Client: The target is a GNAT family N-acetyltransferase: MKSIAIQTERLSMAQITHVDFDLFKRLQTEHEVIELCFDKPSDEDIQMRFDERLPTWCKGSEEWLCLVVSLKHTGEAVGVTGFKVSNGYAEVGYLLLPEFHGCGIGTESLEGLVKWAERDLDLNRFSAIVTKGNIGSERVLEKCGFVLTKVEKDAYQIGGQTFDDHIFHRG

The starting minibinder is: LKNSREEQLELIRRGIEEYLRNGGKRPSYLESLARAYREYGPPFRILFRYAEYEGVLYRAVLWVDREGEVHIVKVPPAPRFKA

Predicted starting complex, target first:
Amino acid sequence: MKSIAIQTERLSMAQITHVDFDLFKRLQTEHEVIELCFDKPSDEDIQMRFDERLPTWCKGSEEWLCLVVSLKHTGEAVGVTGFKVSNGYAEVGYLLLPEFHGCGIGTESLEGLVKWAERDLDLNRFSAIVTKGNIGSERVLEKCGFVLTKVEKDAYQIGGQTFDDHIFHRG
Amino acid sequence: LKNSREEQLELIRRGIEEYLRNGGKRPSYLESLARAYREYGPPFRILFRYAEYEGVLYRAVLWVDREGEVHIVKVPPAPRFKA
């Protein structure tokens, strides 16, 4: 058994466990978090997403790797970050509680995740999907060396409105 | 697992086709798990697998029974997880 644990200057990141359901549900349902990501999921969808992330993750897993991001100083959980490996790319995703937006935590956590994956898993190709207009997420990605490579027109609906998706890559 | 990766994909494809024939209507996730318990017994593990069918990404819930045989429990369209 190997527990994934990643440390950065301010952050400790470890795989989500069953005790983190309330954090996960809050991140999946907080309007300021999800308004440019997806519609508020049903309780059943939240449970299914959570269950996918619970099994011990290892290289070769097709499920999402999900790490709880916590402040080292206080132990306070502030969000999640992770990826799913498919088609030769690690597709990253992250959600932070609103009170932790704009503090550099998104960039620090994503950089830590990517560097760990490169170093420890020899994963060197990353992608991300961002709803057009989500400027905060795009800044995080750009600071971490991702570049916009494709626009998928009319790719996704949120609140019944159709949005373009911006596809970013690193490596 | 008794089912190869290719066999798993075929099971998922058939599950998607059934989902579509039923107009996209399905028991809830928890009811689907309950049905699997009744039919196949406790699982050795539950797996999540993604598959594309006619341009749509689906996320299948796979039940691996104690004999190592794979069964499709649920196969809804996958959410697009955004950064």
């Amino acid at each position: 058994m190997k527990s994934i644990a990643i440390q950065t200057e301010r952050l400790s990141m470890a795989q989500i466990t069953h005790v983190d359901f309330d954090l996960f549900k809050r991140l999946q349902t907080e309007h300021e978090v999800i308004e440019l990501c997806f519609d508020k999921p049903s309780d059943e969808d939240i449970q299914m997403r959570f269950d996918e992330r619970l099994p011990t993750w290892c290289k070769g897993s097709e499920e999402w790797l999900c790490l709880v991001v916590s402040l080292k100083h206080t132990g306070e959980a502030v969000g999640v970050t992770g990826f799913k490996v498919s088609n030769g790319y690690a597709e990253v995703g992250y959600l932070l509680l609103p009170e932790f937006h704009g503090c550099g935590i998104g960039t620090e956590s994503l950089e830590g995740l990517v560097k760990w994956a490169e170093r420890d898993l020899d994963l060197n190709r990353f992608s991300a999907i961002v709803t057009k207009g989500n400027i905060g997420s795009e800044r995080v990605l750009e600071k971490c060396g991702f570049v916009l490579t494709k626009v998928e027109k009319d790719a996704y609906q949120i609140g019944g409105q159709t949005f373009d998706d911006h596809i970013f890559h690193r490596g | 697992l008794k089912n190869s990766r290719e066999e798993q994909l075929e099971l998922i494809r058939r599950g998607i086709e059934e989902y579509l024939r039923n107009g996209g209507k399905r028991p809830s996730y928890l009811e689907s798990l309950a049905r699997a318990y009744r039919e196949y017994g406790p699982p050795f593990r539950i797996l999540f697998r993604y598959a594309e069918y006619e341009g749509v990404l689906y996320r299948a819930v796979l039940w691996v029974d104690r004999e190592g045989e794979v069964h499709i429990v649920k196969v809804p369209p996958a959410p697009r997880f955004k950064a």

Consultant: All structures and outcomes here are computed predictions, not experimental measurements.

Client: The first variant is Phe44Glu/Arg59Tyr. Binder Phe44 has no steady contact, while Arg59 touches target Met48 and pairs with Glu52, close to Arg49 and Arg53. Gain, loss or no change?

Consultant: A predicted gain, making this the incumbent. Tyr59 rests against target Met48 and Glu52 and hydrogen-bonds to the latter; binder Glu44 makes no lasting contact. Removing a positive charge beside two target arginines probably helps, though neither substitution is tested alone.

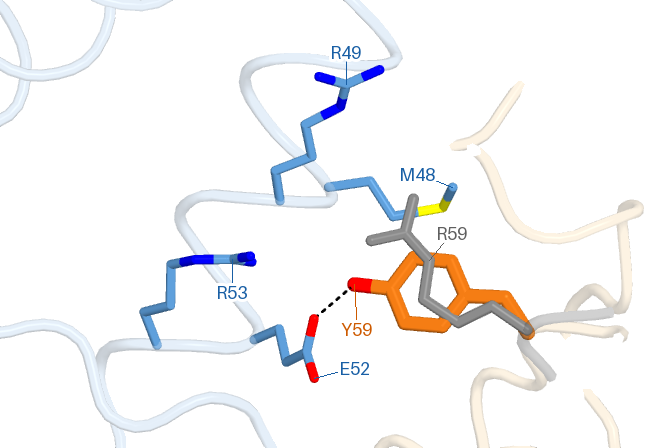
Arg59Tyr, with the old side chain gray, the new one orange, and target Met48, Arg49, Glu52 and Arg53 blue. Each close-up shows one of several predicted models, with close polar atoms joined by dashes; the discussion ignores those that don't recur across predictions.

Client: Binder loop residue Pro79 lies against target Arg49. Say what Pro79Lys does to the interaction.

Consultant: It tightens the modelled interaction and is carried forward. Lys79 forms a salt bridge with target Asp45 and a backbone hydrogen bond to target Arg49. A positive charge seems to suit this helix's acidic end.

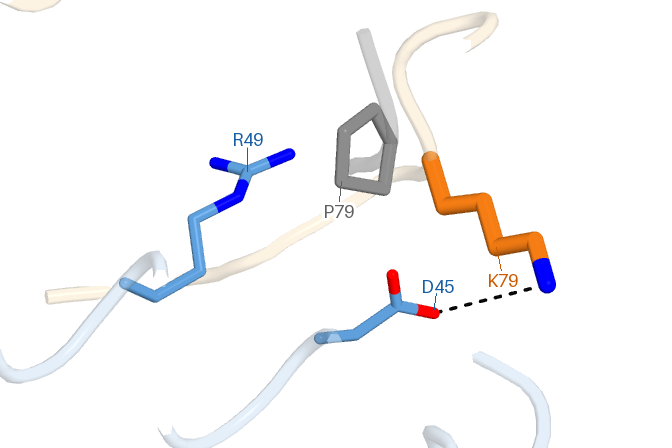
Pro79Lys beside target Asp45 and Arg49.

Client: Binder Val61 grazes target Met48, and loop residue Phe81 contacts target Phe24, Gln28, Pro41 and Arg49. Does Val61Leu/Phe81Arg bind more tightly or more loosely than the incumbent?

Consultant: Far more loosely, by prediction. The binder shifts, Leu61 finds no steady partner, and Lys79 loses its bridge to target Asp45. Arg81 lands near target Arg49 and Arg53, so repulsion is a likely cause, though Leu61 may contribute.

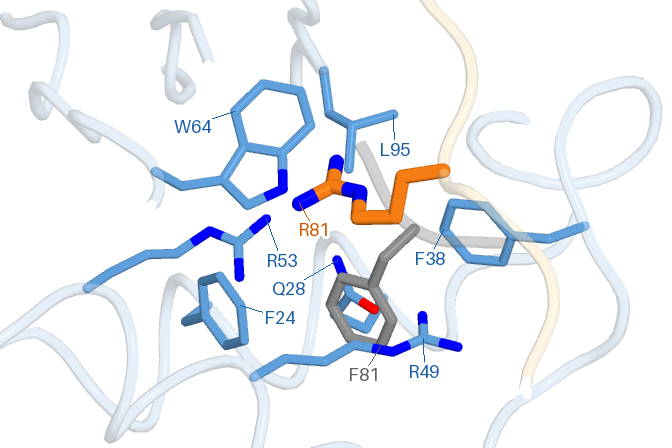
Phe81Arg among target residues including Phe24, Gln28, Arg49 and Arg53.

Client: Binder Phe48, on the first strand, touches target Asp51, Glu52 and Glu63. Lys79 pairs with target Asp45, and terminal Ala83 contacts target Arg53, Val80 and Thr81. Is Phe48Asn/Lys79Tyr/Ala83Trp worth pursuing?

Consultant: No, it is predicted to bind far worse. No reliable pose emerges, so contacts cannot explain why. Losing an aromatic ring, losing a charge or enlarging the terminus could each matter.

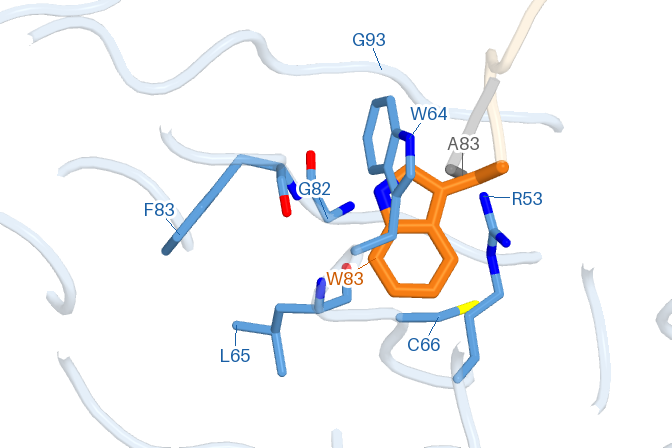
Ala83Trp, overlaid on the earlier design's pose, near target Arg53, Trp64 and Cys66.

Client: Binder Arg49, on the first strand, forms salt bridges with target Glu62 and Glu63. Lys74, on the third, pairs with target Glu44 and touches Met48. Gain, loss or no change from Arg49Val/Lys74Tyr?

Consultant: A large computed loss. Val49 holds no contact, and binder Phe48 loses its backbone hydrogen bond to target Glu63. Tyr74 still touches target Met48 and hydrogen-bonds to Glu44, so I suspect mainly the lost grip on the target's acidic loop.

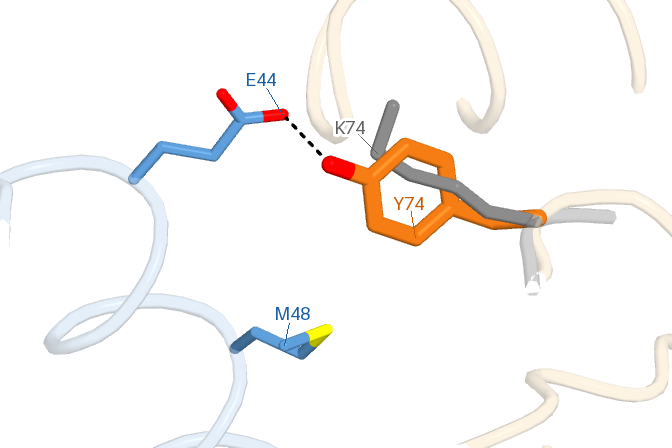
Lys74Tyr with target Glu44 and Met48.

Client: Binder Arg45, on the first strand, has no stable target contact. Say what Arg45Lys does.

Consultant: Nothing notable; the predicted interaction holds and the incumbent stays. Lysine keeps the charge and likewise engages nothing.

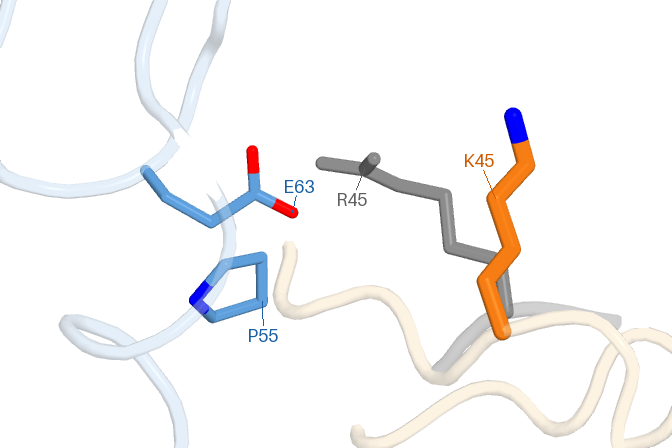
Arg45Lys with target Pro55 and Glu63.

Client: Next is Lys74Tyr alone, replacing the lysine that contacts target Glu44 and Met48. Tighter or looser?

Consultant: Neither; it is expected to bind about as well, and Lys74 stays. Tyr74 keeps the contact with target Met48 but gives up the salt bridge. That bridge appears dispensable, which points to Arg49Val as the source of the earlier loss.

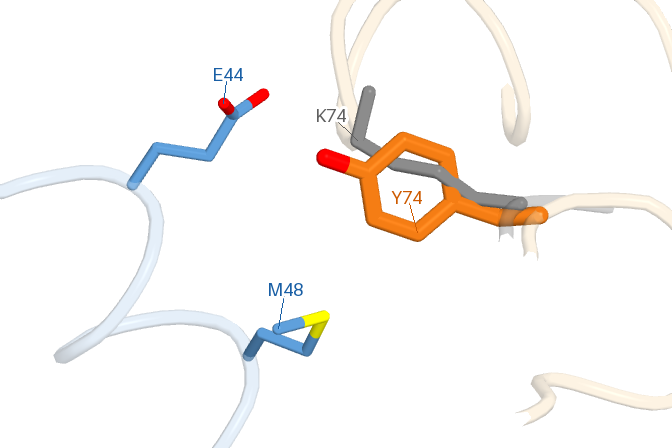
Lys74Tyr as a single substitution beside target Glu44 and Met48.

Client: Binder Asn3 has no steady contact, Pro76 on the third strand brushes target Met48, and Phe81 touches target Phe24, Gln28, Pro41 and Arg49. Is Asn3Leu/Pro76Lys/Phe81Glu worth pursuing?

Consultant: Yes, it is predicted to bind better and becomes the incumbent. In a shifted pose, Lys76 bridges target Glu44 and Asp45 and lies on Met48. Glu81 touches target Arg49 and pairs with Arg53, despite nearby Glu52. Binder Lys79 now reaches target Asp39 and Tyr156, while Leu3 stays unengaged. Better charge matching probably explains the gain, but the credit cannot be divided.

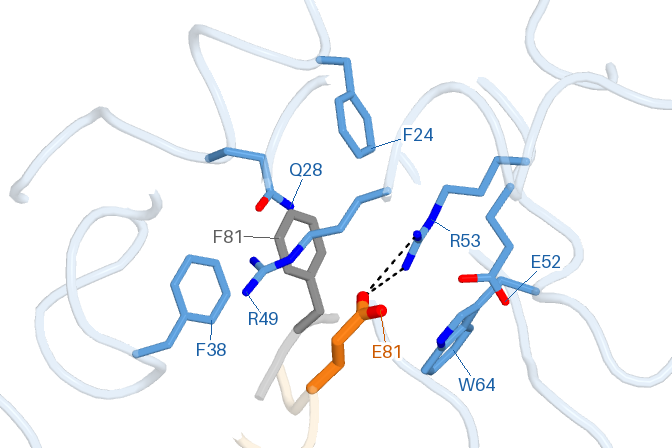
Phe81Glu among target residues including Arg49, Glu52 and Arg53.

Client: Binder Glu81 pairs with target Arg53. Its neighbour Lys82 bridges target Asp165, hydrogen-bonds to Thr131 and touches Ile129 and Tyr156. Gain, loss or no change from Glu81Leu/Lys82Phe?

Consultant: A predicted loss. Leu81 only rests on target Arg49, Phe82 moves to target Cys37 and Leu95, and binder Lys79 loses target Asp39 and Tyr156. The new hydrophobic contacts apparently cannot replace the tail's salt bridges.

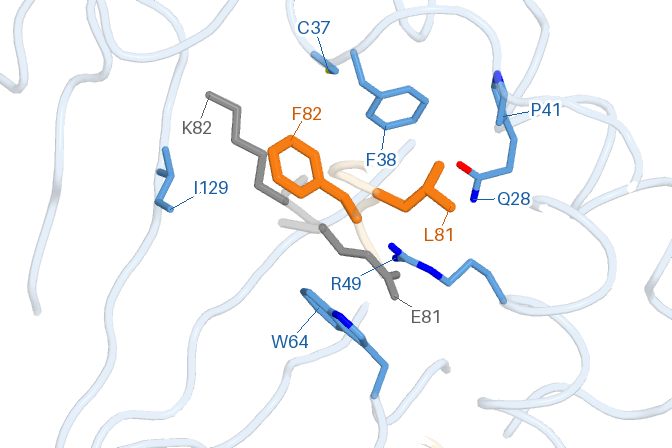
Glu81Leu/Lys82Phe, with the old binder overlaid on the new pose, near target Cys37, Arg49 and Ile129.

Client: Binder Tyr29, on the second helix, lies across target Glu44, Gln47, Met48 and Asp51, hydrogen-bonding to the last. Lys76 bridges target Glu44 and Asp45. Does Tyr29His/Lys76Arg bind more tightly or more loosely?

Consultant: Much more loosely, as modelled. His29 keeps the hydrogen bond to target Asp51 but loses the packing there and a backbone bond to target Glu44. Arg76 bridges only target Asp45. A poorer fit along this helix is plausible, though such modest changes hardly explain so large a drop.

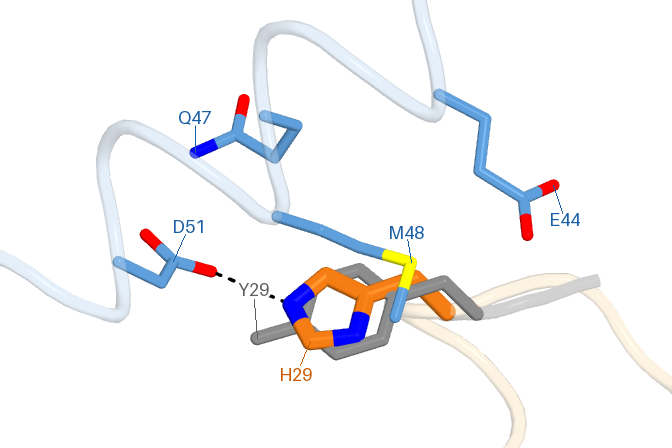
Tyr29His against target Glu44, Gln47, Met48 and Asp51.

Client: Binder Glu10 and Arg26 lack steady contacts, while Tyr59, on the second strand, touches target Met48 and hydrogen-bonds to Glu52. Say what Glu10Arg/Arg26Ser/Tyr59Trp does.

Consultant: It loosens the computed interaction. Arg10 and Ser26 remain unengaged, Trp59 touches target Met48 without the hydrogen bond, and binder Lys74 loses its salt bridge. The larger ring may fit less well, though the other substitutions could act indirectly.

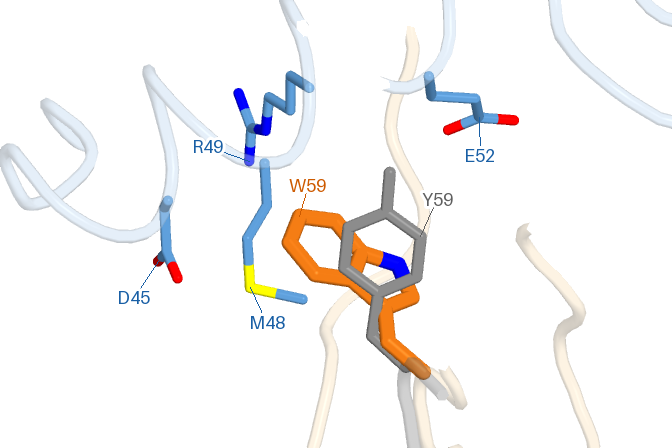
Tyr59Trp with target Asp45, Met48, Arg49 and Glu52.

Client: Binder Phe48 covers target Met48, Asp51 and Glu52, Tyr59 bonds to target Glu52, and Lys82 pairs with target Asp165. Is Phe48Lys/Tyr59Arg/Lys82Phe worth pursuing?

Consultant: No, its predicted binding is far worse, with no trustworthy pose to inspect. Stripping two aromatic rings from the target helix while removing a tail charge may be too much, but the individual effects are unknown.

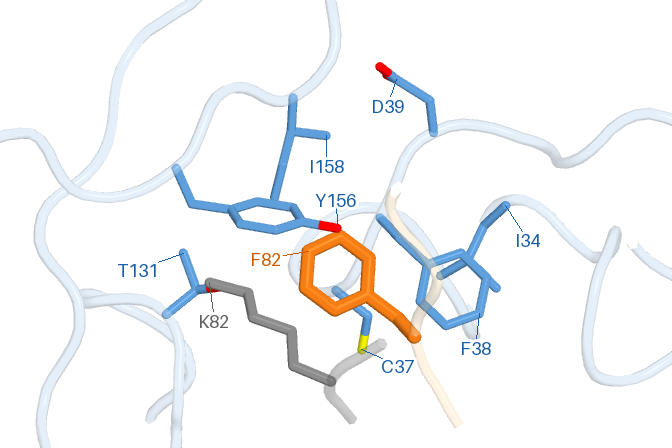
Lys82Phe, overlaid on the earlier design's pose, near target Cys37, Thr131 and Tyr156.

Client: Binder Lys76 pairs with target Glu44 and Asp45, and Lys82 with target Asp165. Gain, loss or no change from Lys76Asn/Lys82Leu?

Consultant: A modelled loss. Asn76 only skims target Met48, Leu82 settles against target Cys37, Phe38 and Leu95, and binder Lys79 again loses target Asp39. Neutral side chains cannot keep the salt bridges, which is the likely cost.

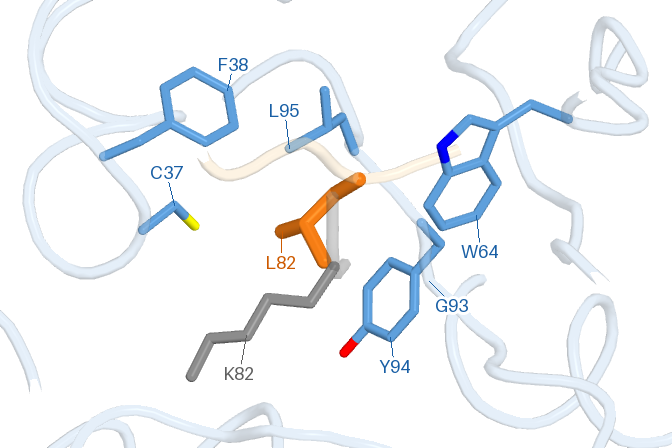
Lys82Leu, with the old binder overlaid on the new pose, near target Cys37, Phe38 and Leu95.

Client: Binder Arg5, on the first helix, forms a salt bridge with target Glu62. Say what Arg5His does.

Consultant: Nothing notable is predicted, so Arg5 stays. His5 hydrogen-bonds to the same glutamate, suggesting that a full charge is unnecessary here.

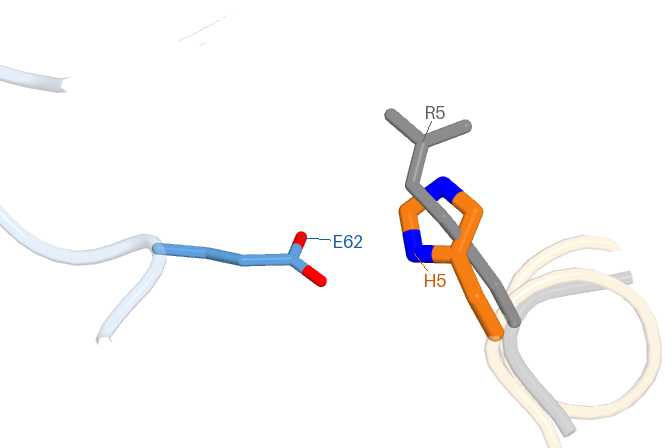
Arg5His beside target Glu62.

Client: Binder Leu57, on the second strand, makes no lasting contact, and Tyr59 engages target Met48 and Glu52. Does Leu57Glu/Tyr59Trp bind more tightly or more loosely?

Consultant: More loosely, by prediction. Glu57 finds no partner, while Trp59 touches target Met48 and Arg49 and this time hydrogen-bonds to Glu52. Losing that bond therefore cannot explain both Trp59 variants. Both lose binder Ala83's contact with target Leu95, so the extra bulk may disturb the fit, though tryptophan is never tested alone.

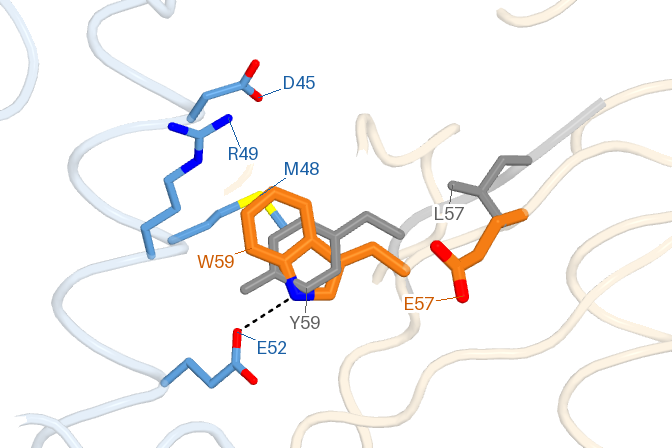
Leu57Glu/Tyr59Trp with target Asp45, Met48, Arg49 and Glu52.

Client: Which design is best overall?

Consultant: The one carrying Asn3Leu/Phe44Glu/Arg59Tyr/Pro76Lys/Pro79Lys/Phe81Glu. Its interface is confidently modelled, and it is predicted to bind far better than the start: LKLSREEQLELIRRGIEEYLRNGGKRPSYLESLARAYREYGPPERILFRYAEYEGVLYYAVLWVDREGEVHIVKVKPAKREKA

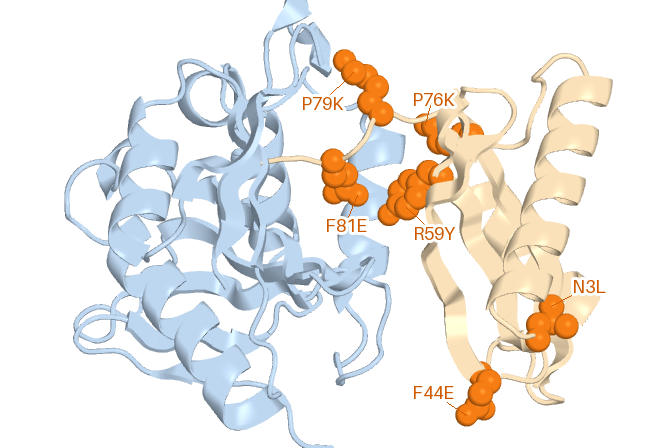
The final complex, with the target pale blue, the binder pale orange and side chains that differ from the start as orange spheres.

Client: What does this target want from a binder?

Consultant: The predictions favor aromatic residues along the target helix around Met48: binder Tyr29, Phe48 and Tyr59, with the tyrosines hydrogen-bonding to target Asp51 and Glu52. Around them, they favor matched charges: binder Arg49 for target Glu62 and Glu63, Lys76 for target Glu44 and Asp45, Lys79 for target Asp39, Glu81 for target Arg53, and Lys82 for target Asp165. Binder positions 5, 45 and 74 tolerate the replacements tried.

They disfavor removing binder Arg49, placing arginine at 59 or 81 beside the target's arginines, enlarging Tyr59 to tryptophan, or making position 82 hydrophobic. Most of these lessons come from combined substitutions, so the overall pattern is firmer than any single assignment.